# Recognition of a tail fiber assembly protein by a helical minibinder

The site on this tail fiber assembly protein posed a problem of mixed chemistry. Leucine, methionine and aromatic side chains from helices, strands and loops lay among charged and polar groups, so a partner had to cover nonpolar surface without depriving those groups of water or hydrogen bonds. All structures and binding outcomes here were predicted from modeled complexes, and none was measured.

Target sequence: MTVIYIYLIATMECIAKPVVTTVGEFKENPILFYPDWNDETMKFSETLLNNPIIDSKNGELREMAEVEKIKAGKRVLDDGSYLDEVNETIVTIAKPNEWSVWDKDSHTWKVDNDLLNKKLKELREKALKDLAEAKSSFLNQPLEIEKDSKKYTFENNEKNRNSLSLKMSLMWTLEQEKIEKVKVLNDKKMV

Starting binder sequence: GMTFDDVSDKEFPSIAILYFNAVEKMLKRKIAKNEDGFLEDYKKSLKHVQNAKKYFIEMVKLMQ

The predicted pose of the binder on its target:
């Protein structure tokens, strides 16, 4: 014993939920289980459909695919996704960072300069605070690093830790220069 | 020796990352040995250094 769901083709509304012995027996003789059955106006489903549609290729009743829901206005895509109308597929582009916003017209994530500036300020201020709390734990031994085959020997003392913190505090100028460069590039893309 | 006063603004973020990597290596050695009674201080400082490095990583990305 099972329940099937009968739909009117004209309205795509569920009009009945008869109990049948098996789906196979219903298919062989629908009128035994639903006397008002009409092959020309009705279809049935083994499950209740939320967004019923008749498949244009085989004539069968089924659930709308996601692309069909979007075209019919039954689903709105989240930021980062769009309908590729040529291929009839949903394309999703991962959000690259916290300071990008979705541009619905170009289907791209664009850097929001205000969010970027806020994030850089937060990172810089947190870094200065973290370094202030870590200062007394550093050993007062010279520290050697290597970049591009050059050796740099740093004092690892309070003097150098203070110079590091000061230099970080002054980085806001370089931050503004880079934010302006991103803004100019975004403006050229829009043109 | 030198200080960060001697580092140009252009090179500062990348040099700072290398400096912090060396500090992290030193702190990890101190934590593993656990010989001088400052284990929790070293763990806390390691976390602070790792967090501070995030700023410089983002600045290097922006400078590319």
């Amino acid at each position: 014993m099972t329940v099937i769901y009968i739909y009117l083709i004209a309205t795509m509304e569920c009009i009945a939920k008869p109990v049948v012995t098996t789906v196979g027996e219903f298919k062989e003789n629908p009128i035994l289980f639903y006397p008002d059955w009409n092959d020309e106006t009705m279809k049935f489903s083994e499950t209740l459909l939320n967004n019923p549609i008749i498949d244009s290729k085989n004539g069968e009743l089924r659930e709308m695919a996601e692309v069909e829901k979007i075209k019919a206005g039954k689903r709105v895509l989240d930021d980062g996704s769009y309908l590729d109308e040529v291929n009839e597929t949903i394309v999703t582009i991962a959000k690259p960072n916290e300071w990008s916003v979705w541009d619905k017209d170009s289907h791209t994530w664009k850097v929001d300069n205000d969010l970027l500036n806020k994030k850089l300020k937060e990172l810089r201020e947190k870094a200065l605070k973290d370094l202030a709390e870590a200062k007394s734990s550093f050993l007062n031994q010279p520290l050697e690093i290597e970049k591009d085959s050059k050796k740099y020997t740093f004092e690892n003392n309070e003097k150098n830790r203070n110079s590091l913190s000061l230099k970080m505090s002054l980085m806001w100028t370089l931050e503004q220069e880079k934010i302006e460069k991103v803004k100019v590039l975004n403006d050229k893309k829009m043109v | 020796g030198m200080t960060f006063d001697d580092v140009s603004d252009k090179e500062f973020p990348s040099i700072a990352i290398l400096y912090f990597n060396a500090v992290e290596k030193m702190l990890k050695r101190k934590i593993a040995k656990n010989e001088d009674g400052f284990l929790e201080d070293y763990k806390k400082s390691l976390k602070h250094v790792q967090n501070a490095k995030k700023y410089f990583i983002e600045m290097v990305k922006l400078m590319q």

The 64-residue binder consisted of an N-terminal loop and two linked helices. Residues numbered up to 64 belong to it, and all higher numbers belong to the target. Each design was built from, and compared with, the best one so far, called the reference.

1. Replacing F with E at position 12 probably left the binder holding the target less tightly, according to the prediction. In the first helix, F12 had rested against target L164, K167, M168 and M171, whereas the new design had no reliable bound structure. A carboxylate is costly to bury among leucine and methionine, and the nearby lysine apparently could not compensate.

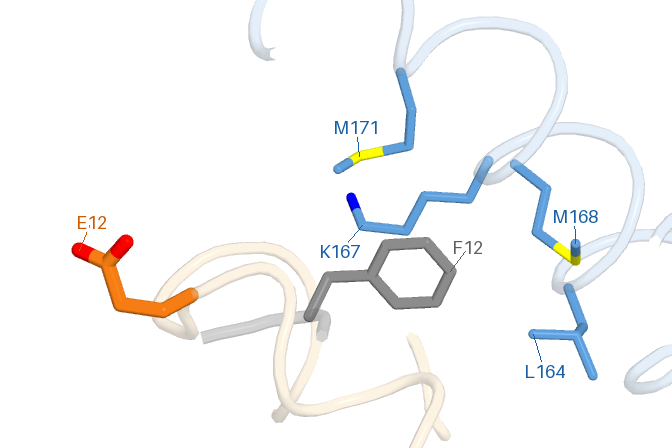
F to E at position 12, laid onto the reference pose beside target L164, K167, M168 and M171, with the old side chain gray, the new one orange and target residues blue. These views use one predicted model apiece and draw its polar contacts as dashes; the text goes by what most predictions agree on, which may be fewer bonds.

2. Grafting E to L at position 11 and A to S at position 52 onto the reference greatly loosened its predicted grip. E11 had only grazed target K147, while A52, in the second helix, had lain against A127. No convincing complex emerged. A hydroxyl may have suited that close nonpolar contact poorly, but the loss of charge at position 11 could also have been responsible.

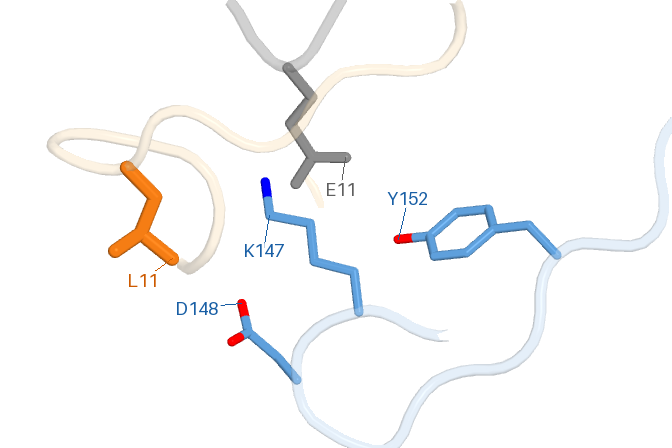
E to L at position 11, laid onto the reference pose near target K147, D148 and Y152.

3. It seemed that M to W at position 63 was inconsequential for predicted binding. At the end of the second helix, tryptophan met target L174 and K178, just as methionine had. This position apparently had room for a larger side chain but offered it nothing more, and the replacement was not kept.

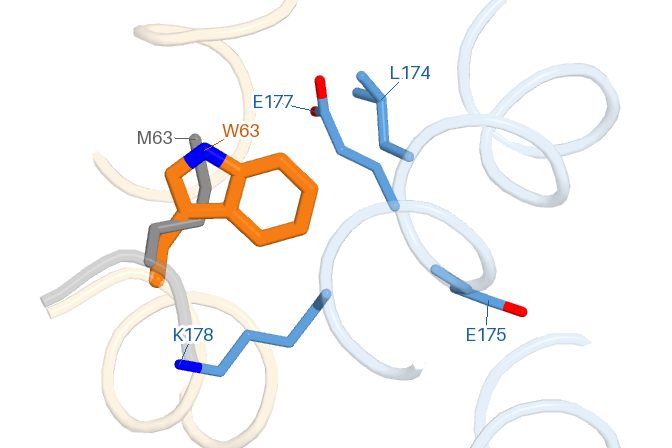
M to W at position 63, with target L174, E175, E177 and K178.

4. Together, E to W at position 11 and Y to H at position 19 produced far looser predicted binding than the reference. Y19, in the first helix, had covered target L143 and F154 and hydrogen bonded to N156. The smaller, more polar histidine could plausibly do neither job as well. However, the model found no dependable placement for this design, and a contribution from W11 could not be excluded.

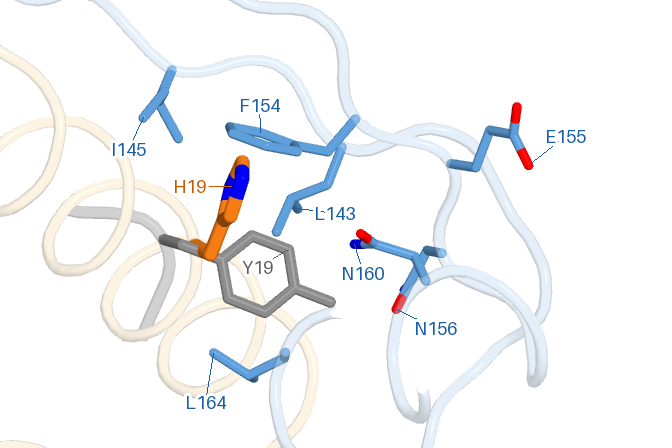
Y to H at position 19, laid onto the reference pose among target L143, I145, F154, N156, N160 and L164.

5. What F to G at position 4 and D to Y at position 41 produced was much weaker predicted binding. In the N-terminal loop, F4 had nestled among target F154, N160, S163 and L164, with backbone hydrogen bonds to N160 and S163. D41 had made no lasting contact, and the new complex was too uncertain to interpret. The likelier cause was glycine, which removed the ring and made the loop more flexible.

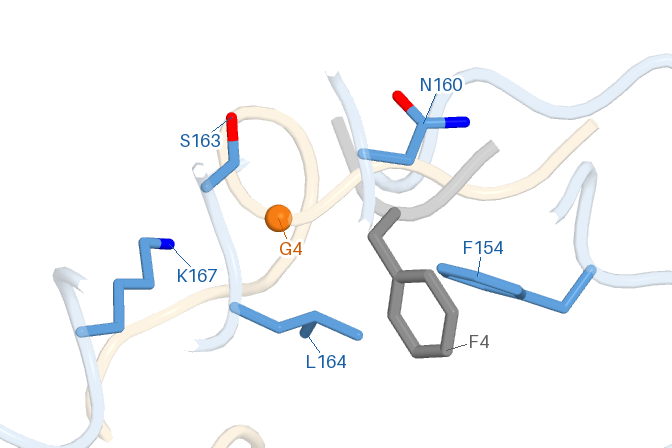
F to G at position 4, with target F154, N160, S163, L164 and K167.

6. Replacing F with M at position 12 and L with I at position 62 likely made the binder neither tighter nor looser in the model. M12 kept target K167 and M171 but gave up L164 and M168, while I62 retained L120 and added contact with K178, including a backbone hydrogen bond. Set beside design 1, this suggested that position 12 needed nonpolar character more than an aromatic ring, although I62 may have masked a loss. The reference stood.

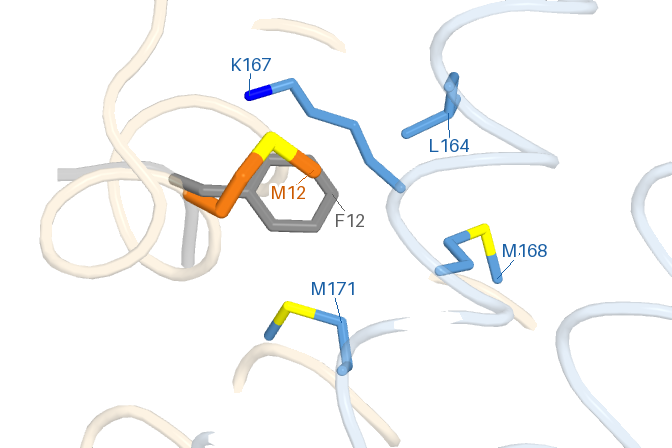
F to M at position 12, with target L164, K167, M168 and M171.

7. Changing L to Q at position 27 and F to K at position 38 probably left the binder holding the target more tightly, by prediction. L27 had brushed target F138, and Q27 brushed both S137 and F138. Neither residue at position 38, in the connecting loop, made steady contact. Elsewhere, binder Y19 gained packing against N156 and L164, while S14 lost its hydrogen bond to K147. The contacts offered no clear explanation, though shedding little-used hydrophobic groups may have helped. This design became the reference.

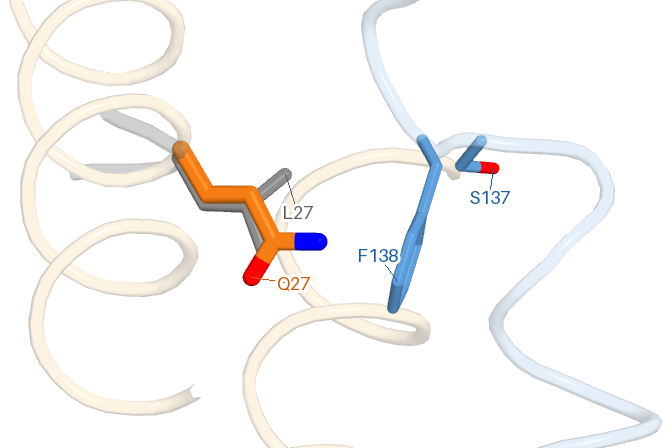
L to Q at position 27, with target S137 and F138.

8. Introducing F to D at position 20 and D to S at position 41 sharply loosened the computed grip on the target. F20, in the first helix, had lain against target L131 and L164, whereas D41 had scarcely reached S137. No trustworthy arrangement was found for the new pair. A charge beside those leucines was the more plausible cause, although position 41 had now been altered in both this design and design 5.

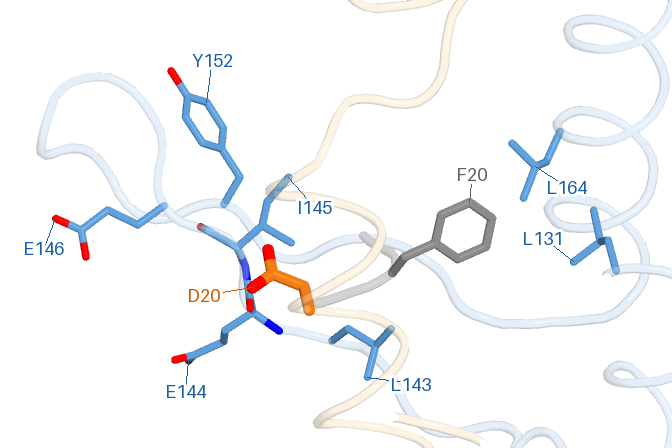
F to D at position 20, laid onto the reference pose with target L131, L143, I145 and L164 among the residues drawn.

9. The pairing of V to M at position 23 and Y to I at position 42 seemed favorable to predicted binding. V23, in the first helix, had touched target F138, and the longer M23 also reached S137 and L143. In the second helix, I42 lost the contact that Y42 had made with L139. Binder S14 recovered its hydrogen bond to K147, and Y19 formed one with N160. Methionine's reach was a reasonable explanation, but it was never tested alone. Both replacements entered the reference.

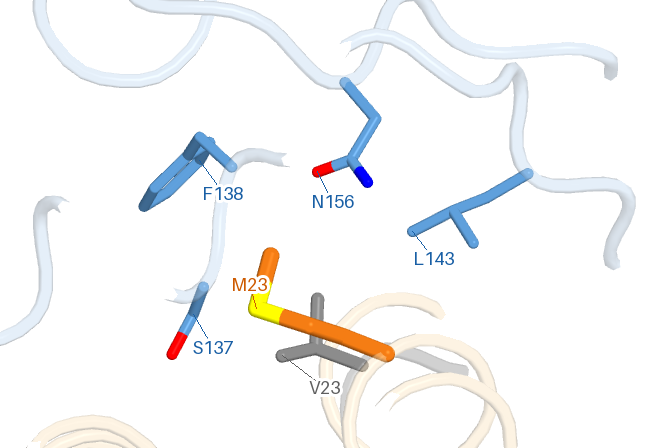
V to M at position 23, with target S137, F138, L143 and N156.

10. Compared with the reference, H to Y at position 48 produced looser predicted binding. Both rings, projecting from the second helix, lay against target D130, E133 and A134, but only histidine hydrogen bonded to D130. Nearby, binder S45 also lost its hydrogen bond to the A134 backbone. This acidic patch apparently preferred a compact, well-placed donor to a larger ring.

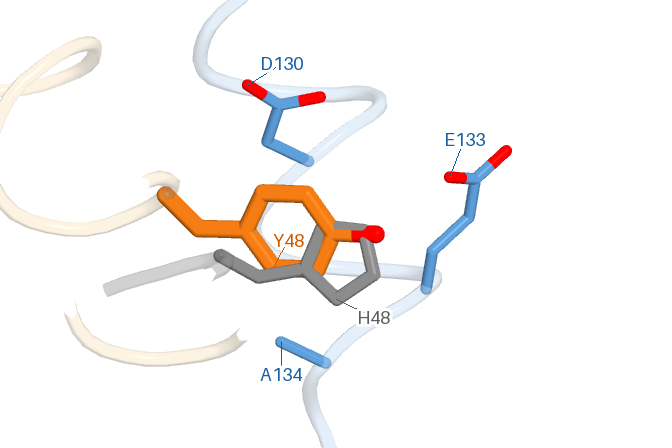
H to Y at position 48, with target D130, E133 and A134.

11. What K to Y at position 30 and S to T at position 45 produced was essentially unaltered predicted binding. K30, in the first helix, had leaned on target L139 and hydrogen bonded to Q141, which Y30 merely skimmed. In the second helix, T45 gave up serine's hydrogen bonds to A134 and S137 and packed against A134 and F138. New nonpolar contact, including that of binder Q27 with F138, may have offset the polar losses. Neither replacement was kept.

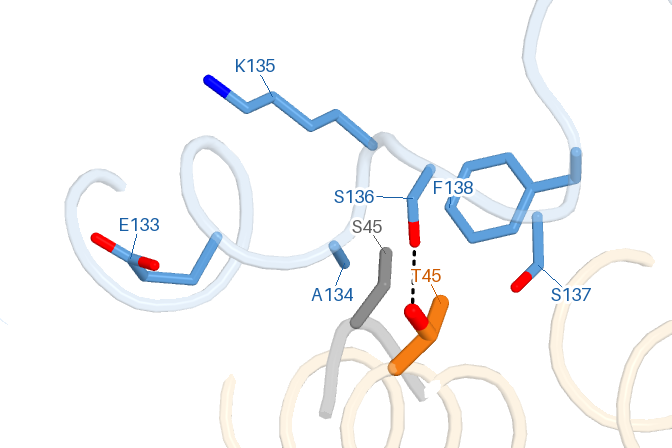
S to T at position 45, with target A134, S136, S137 and F138 among the residues drawn.

12. Replacing F with Y at position 4 and E with A at position 58 likely made the binder looser than the reference, as modeled. Y4 still met target F154, S163 and L164 and added K167, but lost packing on N160 and the backbone hydrogen bond to S163. In the second helix, A58 only grazed L120 and L123, where glutamate had rested on L123. Either an awkwardly placed hydroxyl or the shortened side chain could have accounted for the decline.

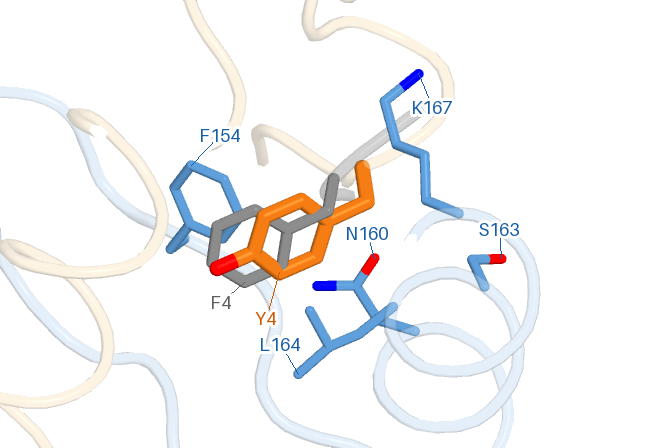
F to Y at position 4, with target F154, N160, S163, L164 and K167.

13. On its own, K to Q at position 30 probably left the binder less tightly bound in the prediction. Glutamine kept the contact with target L139 but not the hydrogen bond to Q141, and binder S45 lost its bond to the A134 backbone. Lysine's length and charge may have suited this loop better. Design 11 had also lacked these bonds without a net penalty, perhaps because its other changes compensated.

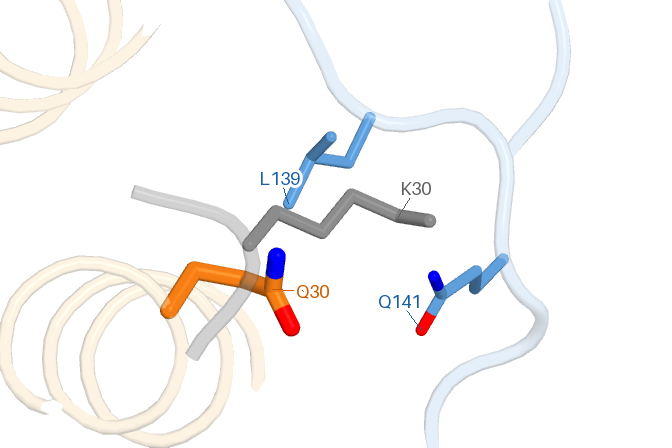
K to Q at position 30, with target L139 and Q141.

14. Grafting D to E at position 5 onto the reference loosened its predicted grip. Both acids, in the N-terminal loop, made only glancing contact with target S163, and binder Y55 even gained packing on M171 and a hydrogen bond to E175. The contacts did not explain the result.

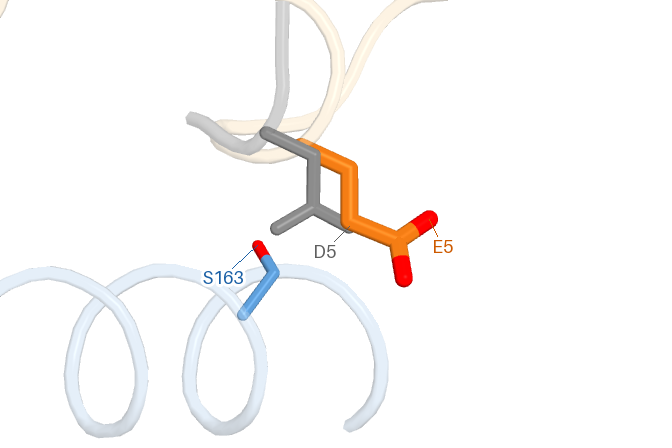
D to E at position 5, with target S163.

15. It seemed that F to L at position 20 was favorable to predicted binding. Leucine touched target L131 and L164 more lightly than phenylalanine had, but binder M23 gained contact with R161, K38 with F138, and I42 with L139. Some contacts were lost, including the hydrogen bond from binder Y19 to N160. Unlike the aspartate of design 8, leucine kept the position nonpolar, and its smaller size may have let neighboring residues settle closer. It was carried forward.

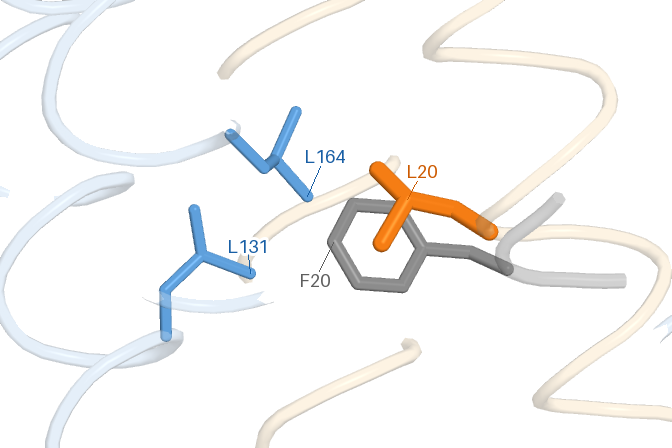
F to L at position 20, with target L131 and L164.

Design 15 was the best overall, with far better predicted binding than the start and a confidently modeled interface. It carried F to L at position 20, V to M at position 23, L to Q at position 27, F to K at position 38 and Y to I at position 42.

Final binder sequence: GMTFDDVSDKEFPSIAILYLNAMEKMQKRKIAKNEDGKLEDIKKSLKHVQNAKKYFIEMVKLMQ

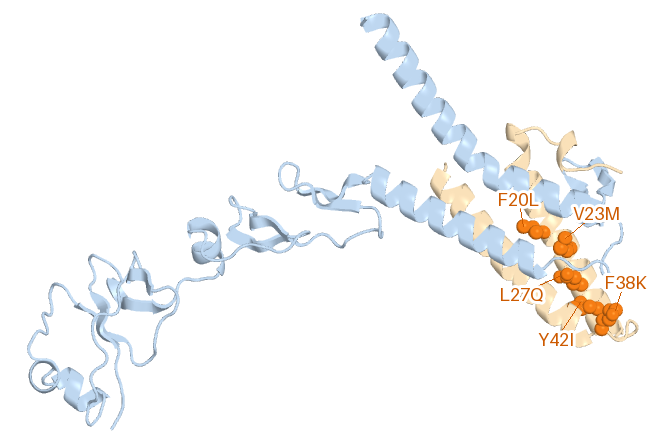
The whole final complex, with the target pale blue, the binder pale orange and the side chains that differ from the start as orange spheres.

The predictions favored a binder that covered the target's nonpolar surface around F154, L164 and M171 with phenylalanine at position 4, a sizable nonpolar residue at 12 and tyrosine at 19, whose hydroxyl could also reach N156. They preferred leucine to phenylalanine at 20. Methionine at 23, reaching target L143, and polar residues at 27 and 38 were favored too, though only as parts of paired replacements. Among the polar contacts, the predictions favored histidine at 48 opposite target D130 and lysine over glutamine at 30 opposite Q141. They also preferred aspartate to glutamate at 5, for reasons that remained unclear.

The predictions disfavored an acid at 12 and, on less direct evidence, an acid at 20, glycine or tyrosine at 4, and histidine at 19. Extra bulk brought no predicted benefit at 63 and a penalty at 48. On this target, the models favored nonpolar side chains sized to their surroundings, bordered by polar groups able to reach their partners.